Mutating a minibinder against a Tenacibaculum PrcB C-terminal domain-containing protein

Target, the PrcB C-terminal domain-containing protein: MSQSSQINFIDLYQGSLHGAGEEGLAEGTLVIKSATDWESFLNKINSVNNISGQFNSIIDFSKNYVIVAVDSVRSTSGFSIKLTKAQDEKDKLIINVTNKGPKPTDMVAMALMQPIDIIVINKTNKKIIFVTK

Starting binder: MIIPIDLSKASLEGVERLARALSGKVEIVFFAPRPSEEQIELFRNLLREGLLRPASEAEIAKLSEKAKVFSDEELEEIIRKVEEAEQ

The predicted pose of the binder on its target:
Amino acid sequence: MSQSSQINFIDLYQGSLHGAGEEGLAEGTLVIKSATDWESFLNKINSVNNISGQFNSIIDFSKNYVIVAVDSVRSTSGFSIKLTKAQDEKDKLIINVTNKGPKPTDMVAMALMQPIDIIVINKTNKKIIFVTK
Amino acid sequence: MIIPIDLSKASLEGVERLARALSGKVEIVFFAPRPSEEQIELFRNLLREGLLRPASEAEIAKLSEKAKVFSDEELEEIIRKVEEAEQ
């Protein structure tokens, strides 16, 4: 039994949903701990466009959790959201949620896009804490 | 064929006329630096009416460097050329 093991982040997918919010995802963070919840999530992100075809969506939840960050629906391209490890302590894992937008000088497409970031972490009893940056 | 258009010098009326005239014939991706709220609202209405489709991130990335600034007169020229090609 390893009670102080470091949590590794594996990037699964970073991009945007393209259904103008019709996928029905609220902005915020999710910790997905089961195949049932994962399948429900995949059904939502795939409800307008095929998103999960862009990554390996087969996850062993006996060993892993999936962490998701979902941004608001944006009116242009050039936005992103990213999950990064801030602190990994014995009893807690602190995860930064970072939003980026286009600079005033950036040329952006007019598009209704919802940025999303999906990572895989090893299963843990640590308290997972999200900090917006 | 997808035409990337920079809206910097086009009127809202010119953009709407272009989208309506080309709907179902030629696809368009609109680009702007700092789009106005009025430009964004027009774009949402055009999507809602089915006159545009959502562009993918791959399409946007591929087309962003090819976007050209068009005046209203130039947008009318595009319409005219598309209509002539249908003869």

All structures and binding effects here were computed, so however plausible, they remain unmeasured predictions.

1. The first design was F30A/I40L/R44Q. Binder F30 had packed against target M110 and shared a backbone hydrogen bond with it, I40 had touched target S75, and R44 had hydrogen-bonded to S75 and rested on target L112. The predicted effect was negative, and the starting binder remained the parent sequence. No reliable bound arrangement emerged, and no single mutation could be blamed.

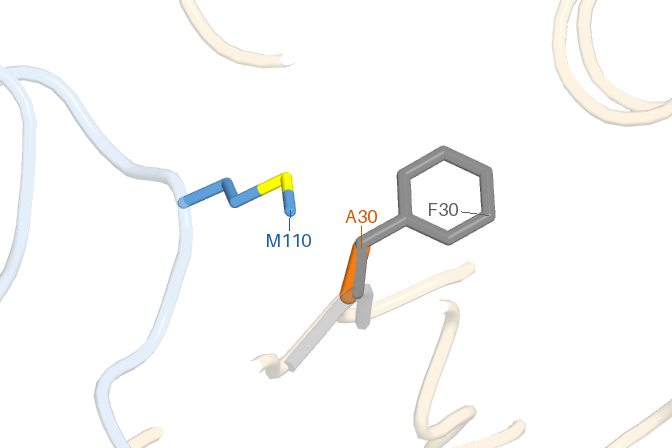
F30A beside target M110, with the old side chain gray, the new one orange and the target blue. Dashes in these pictures mark polar contacts in a single prediction; the discussion ignores those that don't recur across predictions.

2. A67V changed a binder loop residue with no stable target contact. It was predicted to improve binding and was kept. Valine made no stable contact either, but binder P35 now met target M110 and binder S56 met target H18. Any benefit was probably indirect.

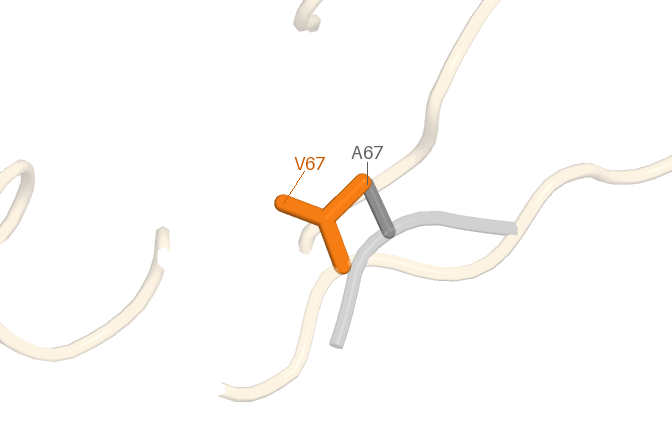
A67V, with no target residue near enough to draw.

3. P54N replaced a loop proline that only grazed target H18. This design was predicted to bind far better and became the parent sequence. N54 hydrogen-bonded to the backbone of target H18 and L112 and packed against A111 and L112. Unlike proline, asparagine can donate hydrogen bonds, which likely let it anchor this loop between two target segments.

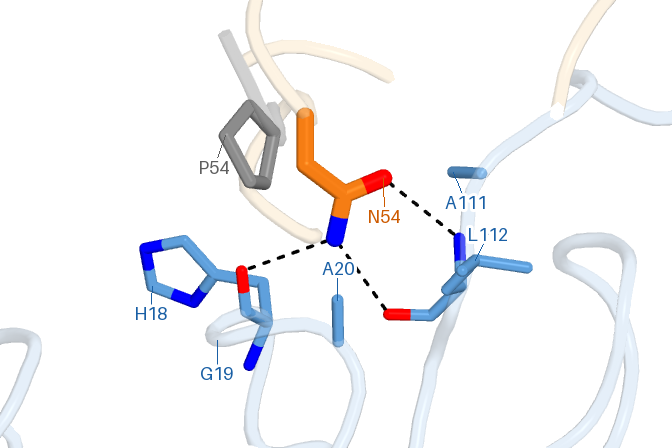
P54N with target H18, G19, A20, A111 and L112.

4. F30L altered the second-strand residue that lay against target M110 and bonded to its backbone. It was predicted to be neutral and was not adopted. Leucine preserved both interactions, suggesting that a sizeable aliphatic group could stand in for the ring.

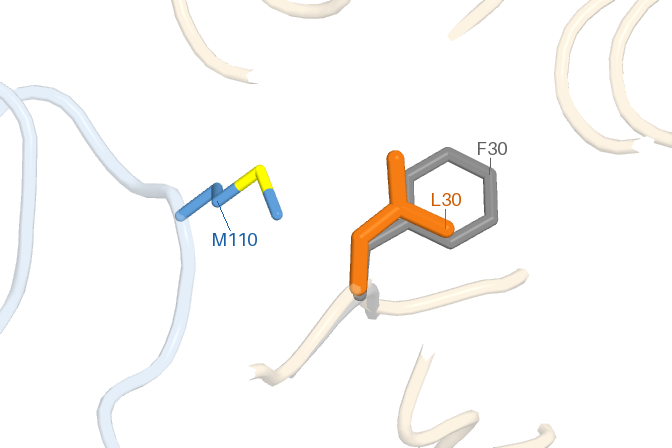
F30L beside target M110.

5. F31L changed the next strand residue, which covered target M107, V108 and A109. It was predicted to impair binding and was dropped. Leucine reached the same three residues, and binder E57 gained contact with target M113, so the contacts alone did not explain the result. Perhaps the broad ring covered this nonpolar stretch more fully.

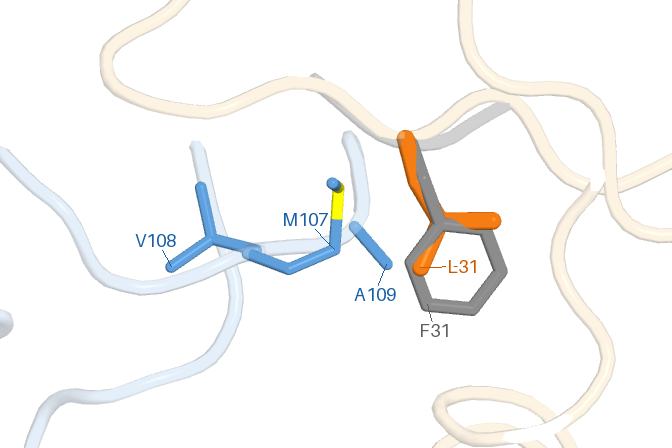
F31L with target M107, V108 and A109.

6. E57R reversed a charge in the binder's third helix, where glutamate had touched target G15 and hydrogen-bonded to the S16 backbone. Predicted binding was about the same, so E57 stayed. Arginine lay against target G15 and H18 without that bond. Binder A55 gained a backbone hydrogen bond to H18, while binder S56 lost H18 and I60 lost target M113. These changes may have offset one another.

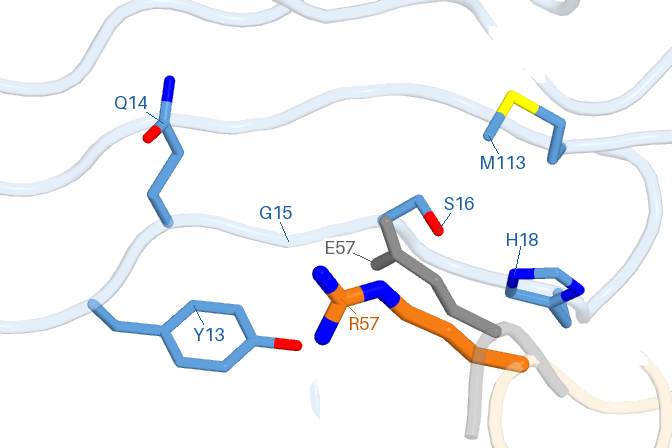
E57R with target Y13, Q14, G15, S16, H18 and M113.

7. Next came R34K/A55T/I60K. In the binder's loops, R34 had contacted target P104, and A55 had brushed target H18, A111 and M113. Helical I60 had packed against target S77, A109 and M113. The design was far inferior by the score and was discarded. K34 and T55 made only glancing contacts, K60 retained just A109, and binder E57 traded its bond to target S16 for one to the G78 backbone. Putting a charge on a largely nonpolar patch at binder position 60 was a plausible cause, though it was not tested alone.

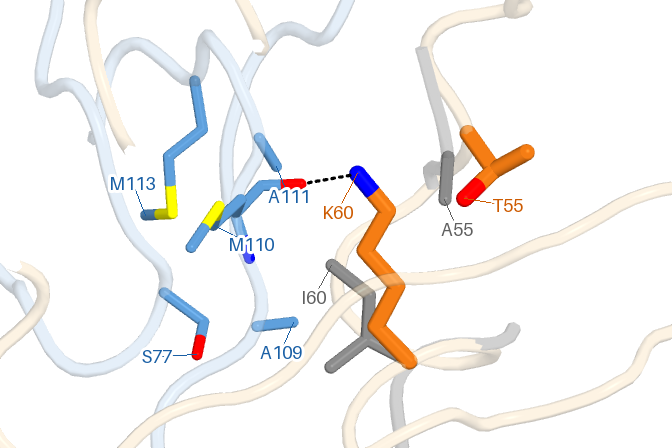
I60K and A55T with target S77, A109, M110, A111 and M113.

8. L7R replaced a loop leucine that rested on target M110. The mutation was predicted to be deleterious, and leucine stayed. Arginine scarcely reached M110, and its charged tip probably suited the methionine's greasy surroundings poorly.

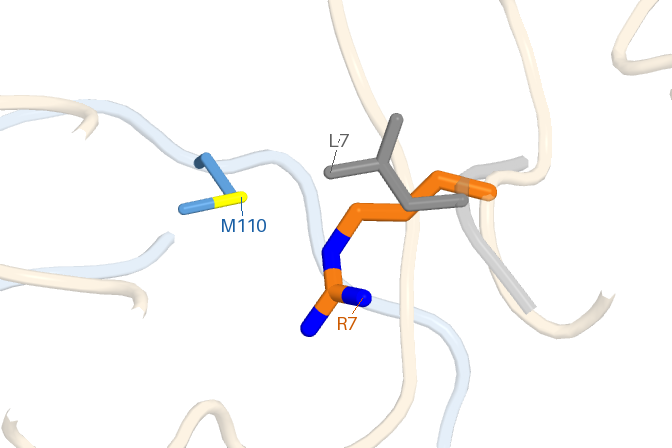
L7R beside target M110.

9. S56E lengthened a loop side chain that touched target H18. The predicted effect was neutral, leaving the parent sequence unchanged. Glutamate kept that contact and added a hydrogen bond to H18, while binder E57 picked up target M113. The new bond may only have repaid the cost of shedding water from the carboxylate.

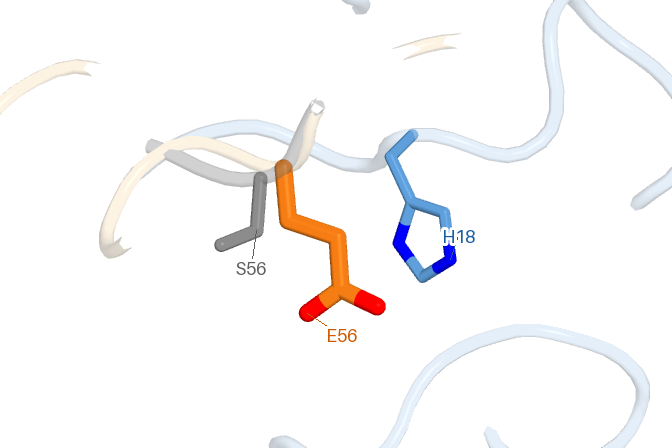
S56E beside target H18.

10. L7K/A32E/R44M combined three mutations. Binder L7 had touched target M110, A32 had shared a backbone hydrogen bond with target V108, and R44 had engaged target S75 and L112. The design was predicted to bind much worse and was set aside. The model could not place it with confidence. Two new charges near the target's hydrophobic loop were a reasonable suspect, in line with L7R, but the individual effects were unresolved.

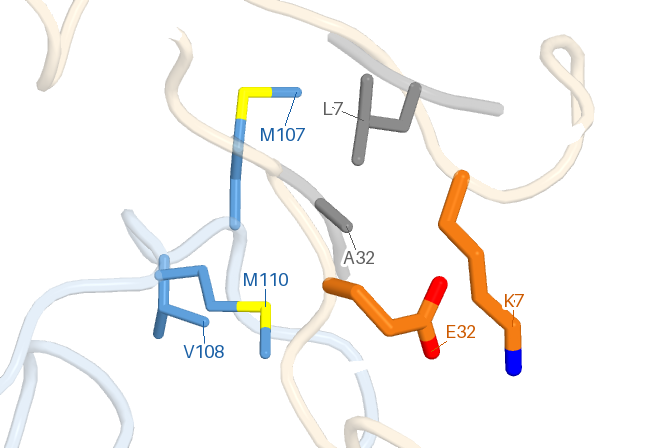
A32E and L7K with target M107, V108 and M110.

11. F43T/L47I/A55P changed the second helix and the loop after it. Binder F43 had covered target M110, A111 and L112, L47 had touched L112, and A55 had only light contacts. The predicted effect was positive, and all three were carried forward. T43 touched only M110, I47 reached A111 and L112, and P55 settled against A111. Binder I40 moved from target S75 to T76 and M110, and binder R48 gained a hydrogen bond to the target A20 backbone. Removing the bulky ring may have let the helix reseat, and proline may have stiffened the loop, but the credit belonged to the set.

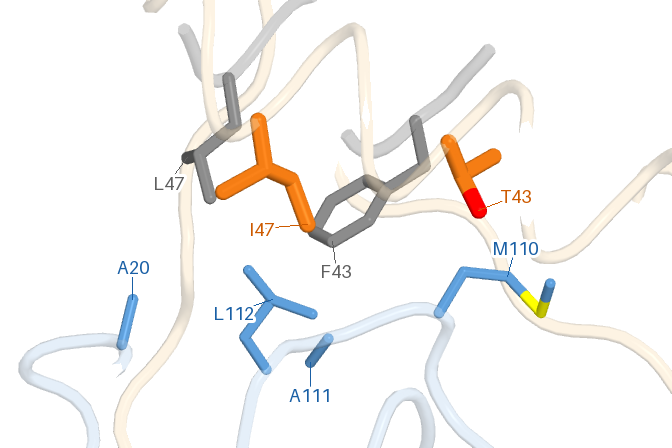
F43T and L47I with target A20, M110, A111 and L112.

12. R44S shortened the helix residue that hydrogen-bonded to target S75 and leaned on L112. It was predicted to be neutral and was not retained. Serine was almost out of reach of both, so arginine's contacts apparently added little here. This hinted that the other mutations mattered more in designs 1 and 10, although their parent sequences differed.

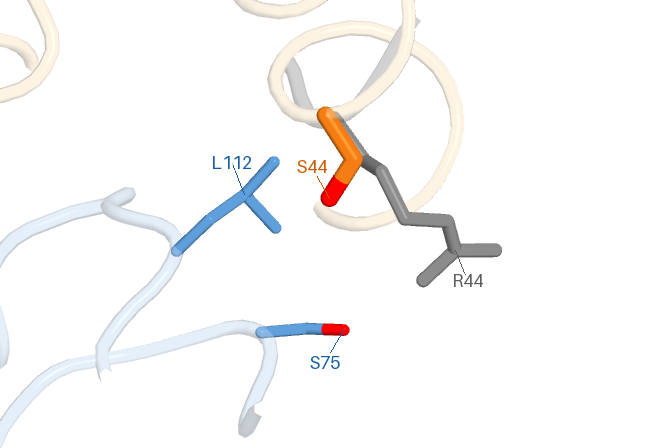
R44S with target S75 and L112.

13. A32I enlarged the loop residue whose backbone paired with target V108. Predicted binding hardly changed, and alanine stayed. Isoleucine kept the bond and added packing against target M110, while binder I40 lost target T76, possibly an even trade.

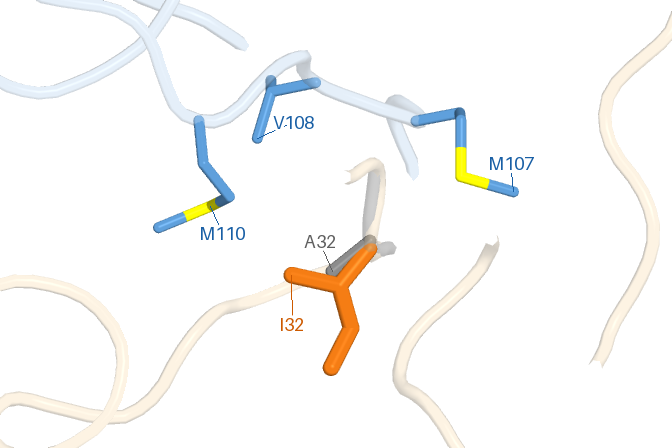
A32I with target M107, V108 and M110.

14. D6N removed a charge from a first-strand residue touching target M107. The predicted effect was neutral, and D6 was retained. Asparagine made the same contact, which suggested that the charge was unimportant.

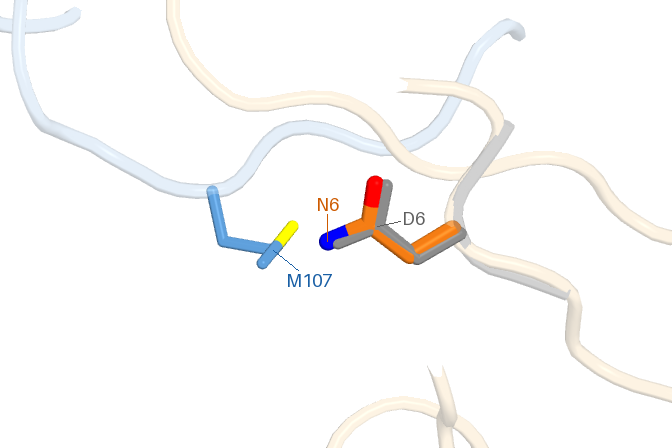
D6N beside target M107.

15. A32Y returned to the alanine paired with the backbone of target V108. This design was inferior by the score and was not kept. Like isoleucine, tyrosine held the bond, reached target M110 and cost binder I40 its contact with target T76. Binder I60 also gained target S77. Such similar contacts did not explain the different outcomes, though the larger, rigid ring may have been harder to accommodate.

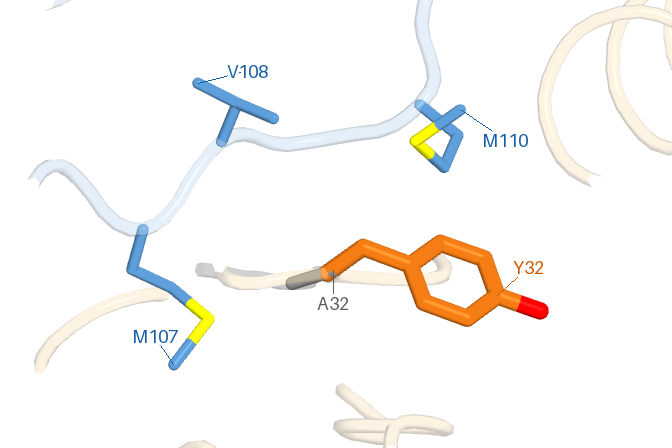
A32Y with target M107, V108 and M110.

16. In D6I/F31Q/E57N, the original binder residues had touched target M107 (D6), M107 through A109 (F31), and G15 and S16 (E57). The combination was predicted to impair binding severely and was rejected. I6 only skimmed M107, and Q31 lost V108. N57 kept the bond to the S16 backbone and added one to target Y13. Given F31L, losing the ring was the likeliest cause, though the other mutations could have contributed.

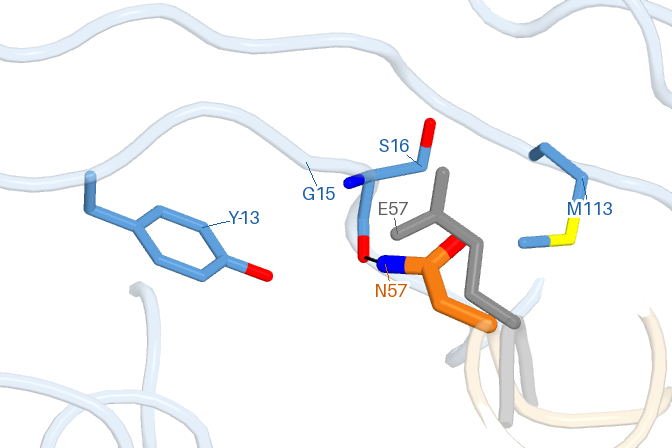
E57N with target Y13, G15, S16 and M113.

17. R34Q/I40P/T43I altered binder residues that had touched target P104 (R34), T76 and M110 (I40), and M110 (T43). The design was about level by the score, so the parent sequence stood. All those contacts survived, and P40 added target S75. Among other shifts, binder R48 formed a salt bridge with target E22, while binder R44 lost its bond to S75 and F30 lost its packing on M110. Gains and losses may have cancelled.

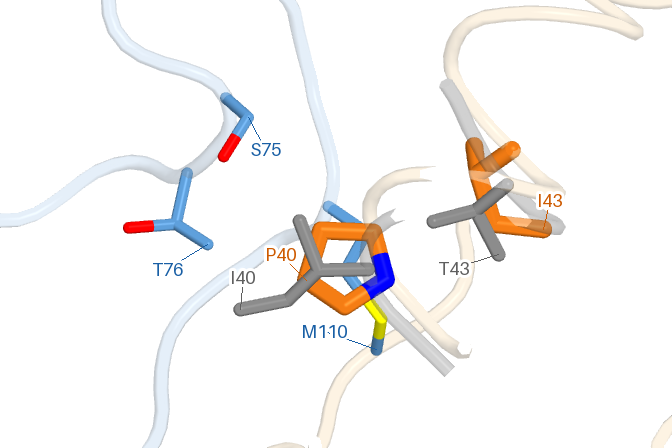
I40P and T43I with target S75, T76 and M110.

The best sequence overall was design 11, which carried F43T/L47I/P54N/A55P/A67V. It had a confidently modelled interface and was predicted to bind far better than the start.

Final binder: MIIPIDLSKASLEGVERLARALSGKVEIVFFAPRPSEEQIELTRNLIREGLLRNPSEAEIAKLSEKVKVFSDEELEEIIRKVEEAEQ

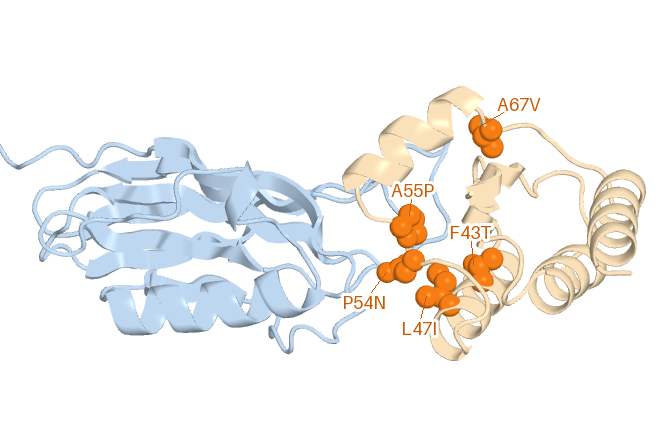
The final complex, with the target pale blue, the binder pale orange and side chains that differ from the start as orange spheres.

The predictions favored a binder that paired its backbone with target M110 and V108, through positions 30 and 32, and covered the hydrophobic M107 to M113 loop. That meant phenylalanine at binder position 31, phenylalanine or leucine at 30, alanine or isoleucine at 32, and leucine at 7. Binder T43, I47 and P55 were favored as a group, with I60 retained against target A109 and M113. The clearest single gain came from binder N54, which bonded to the backbone of target H18 and L112.

Binder positions 6, 44, 56 and 57 each tolerated a polar substitution, and the extra hydrogen bond at 56 brought no predicted gain. The predictions argued against shrinking binder F31, placing tyrosine at 32, or adding a positive charge at 7. Charges at 32 and 60 were also suspect, though they appeared only in combinations.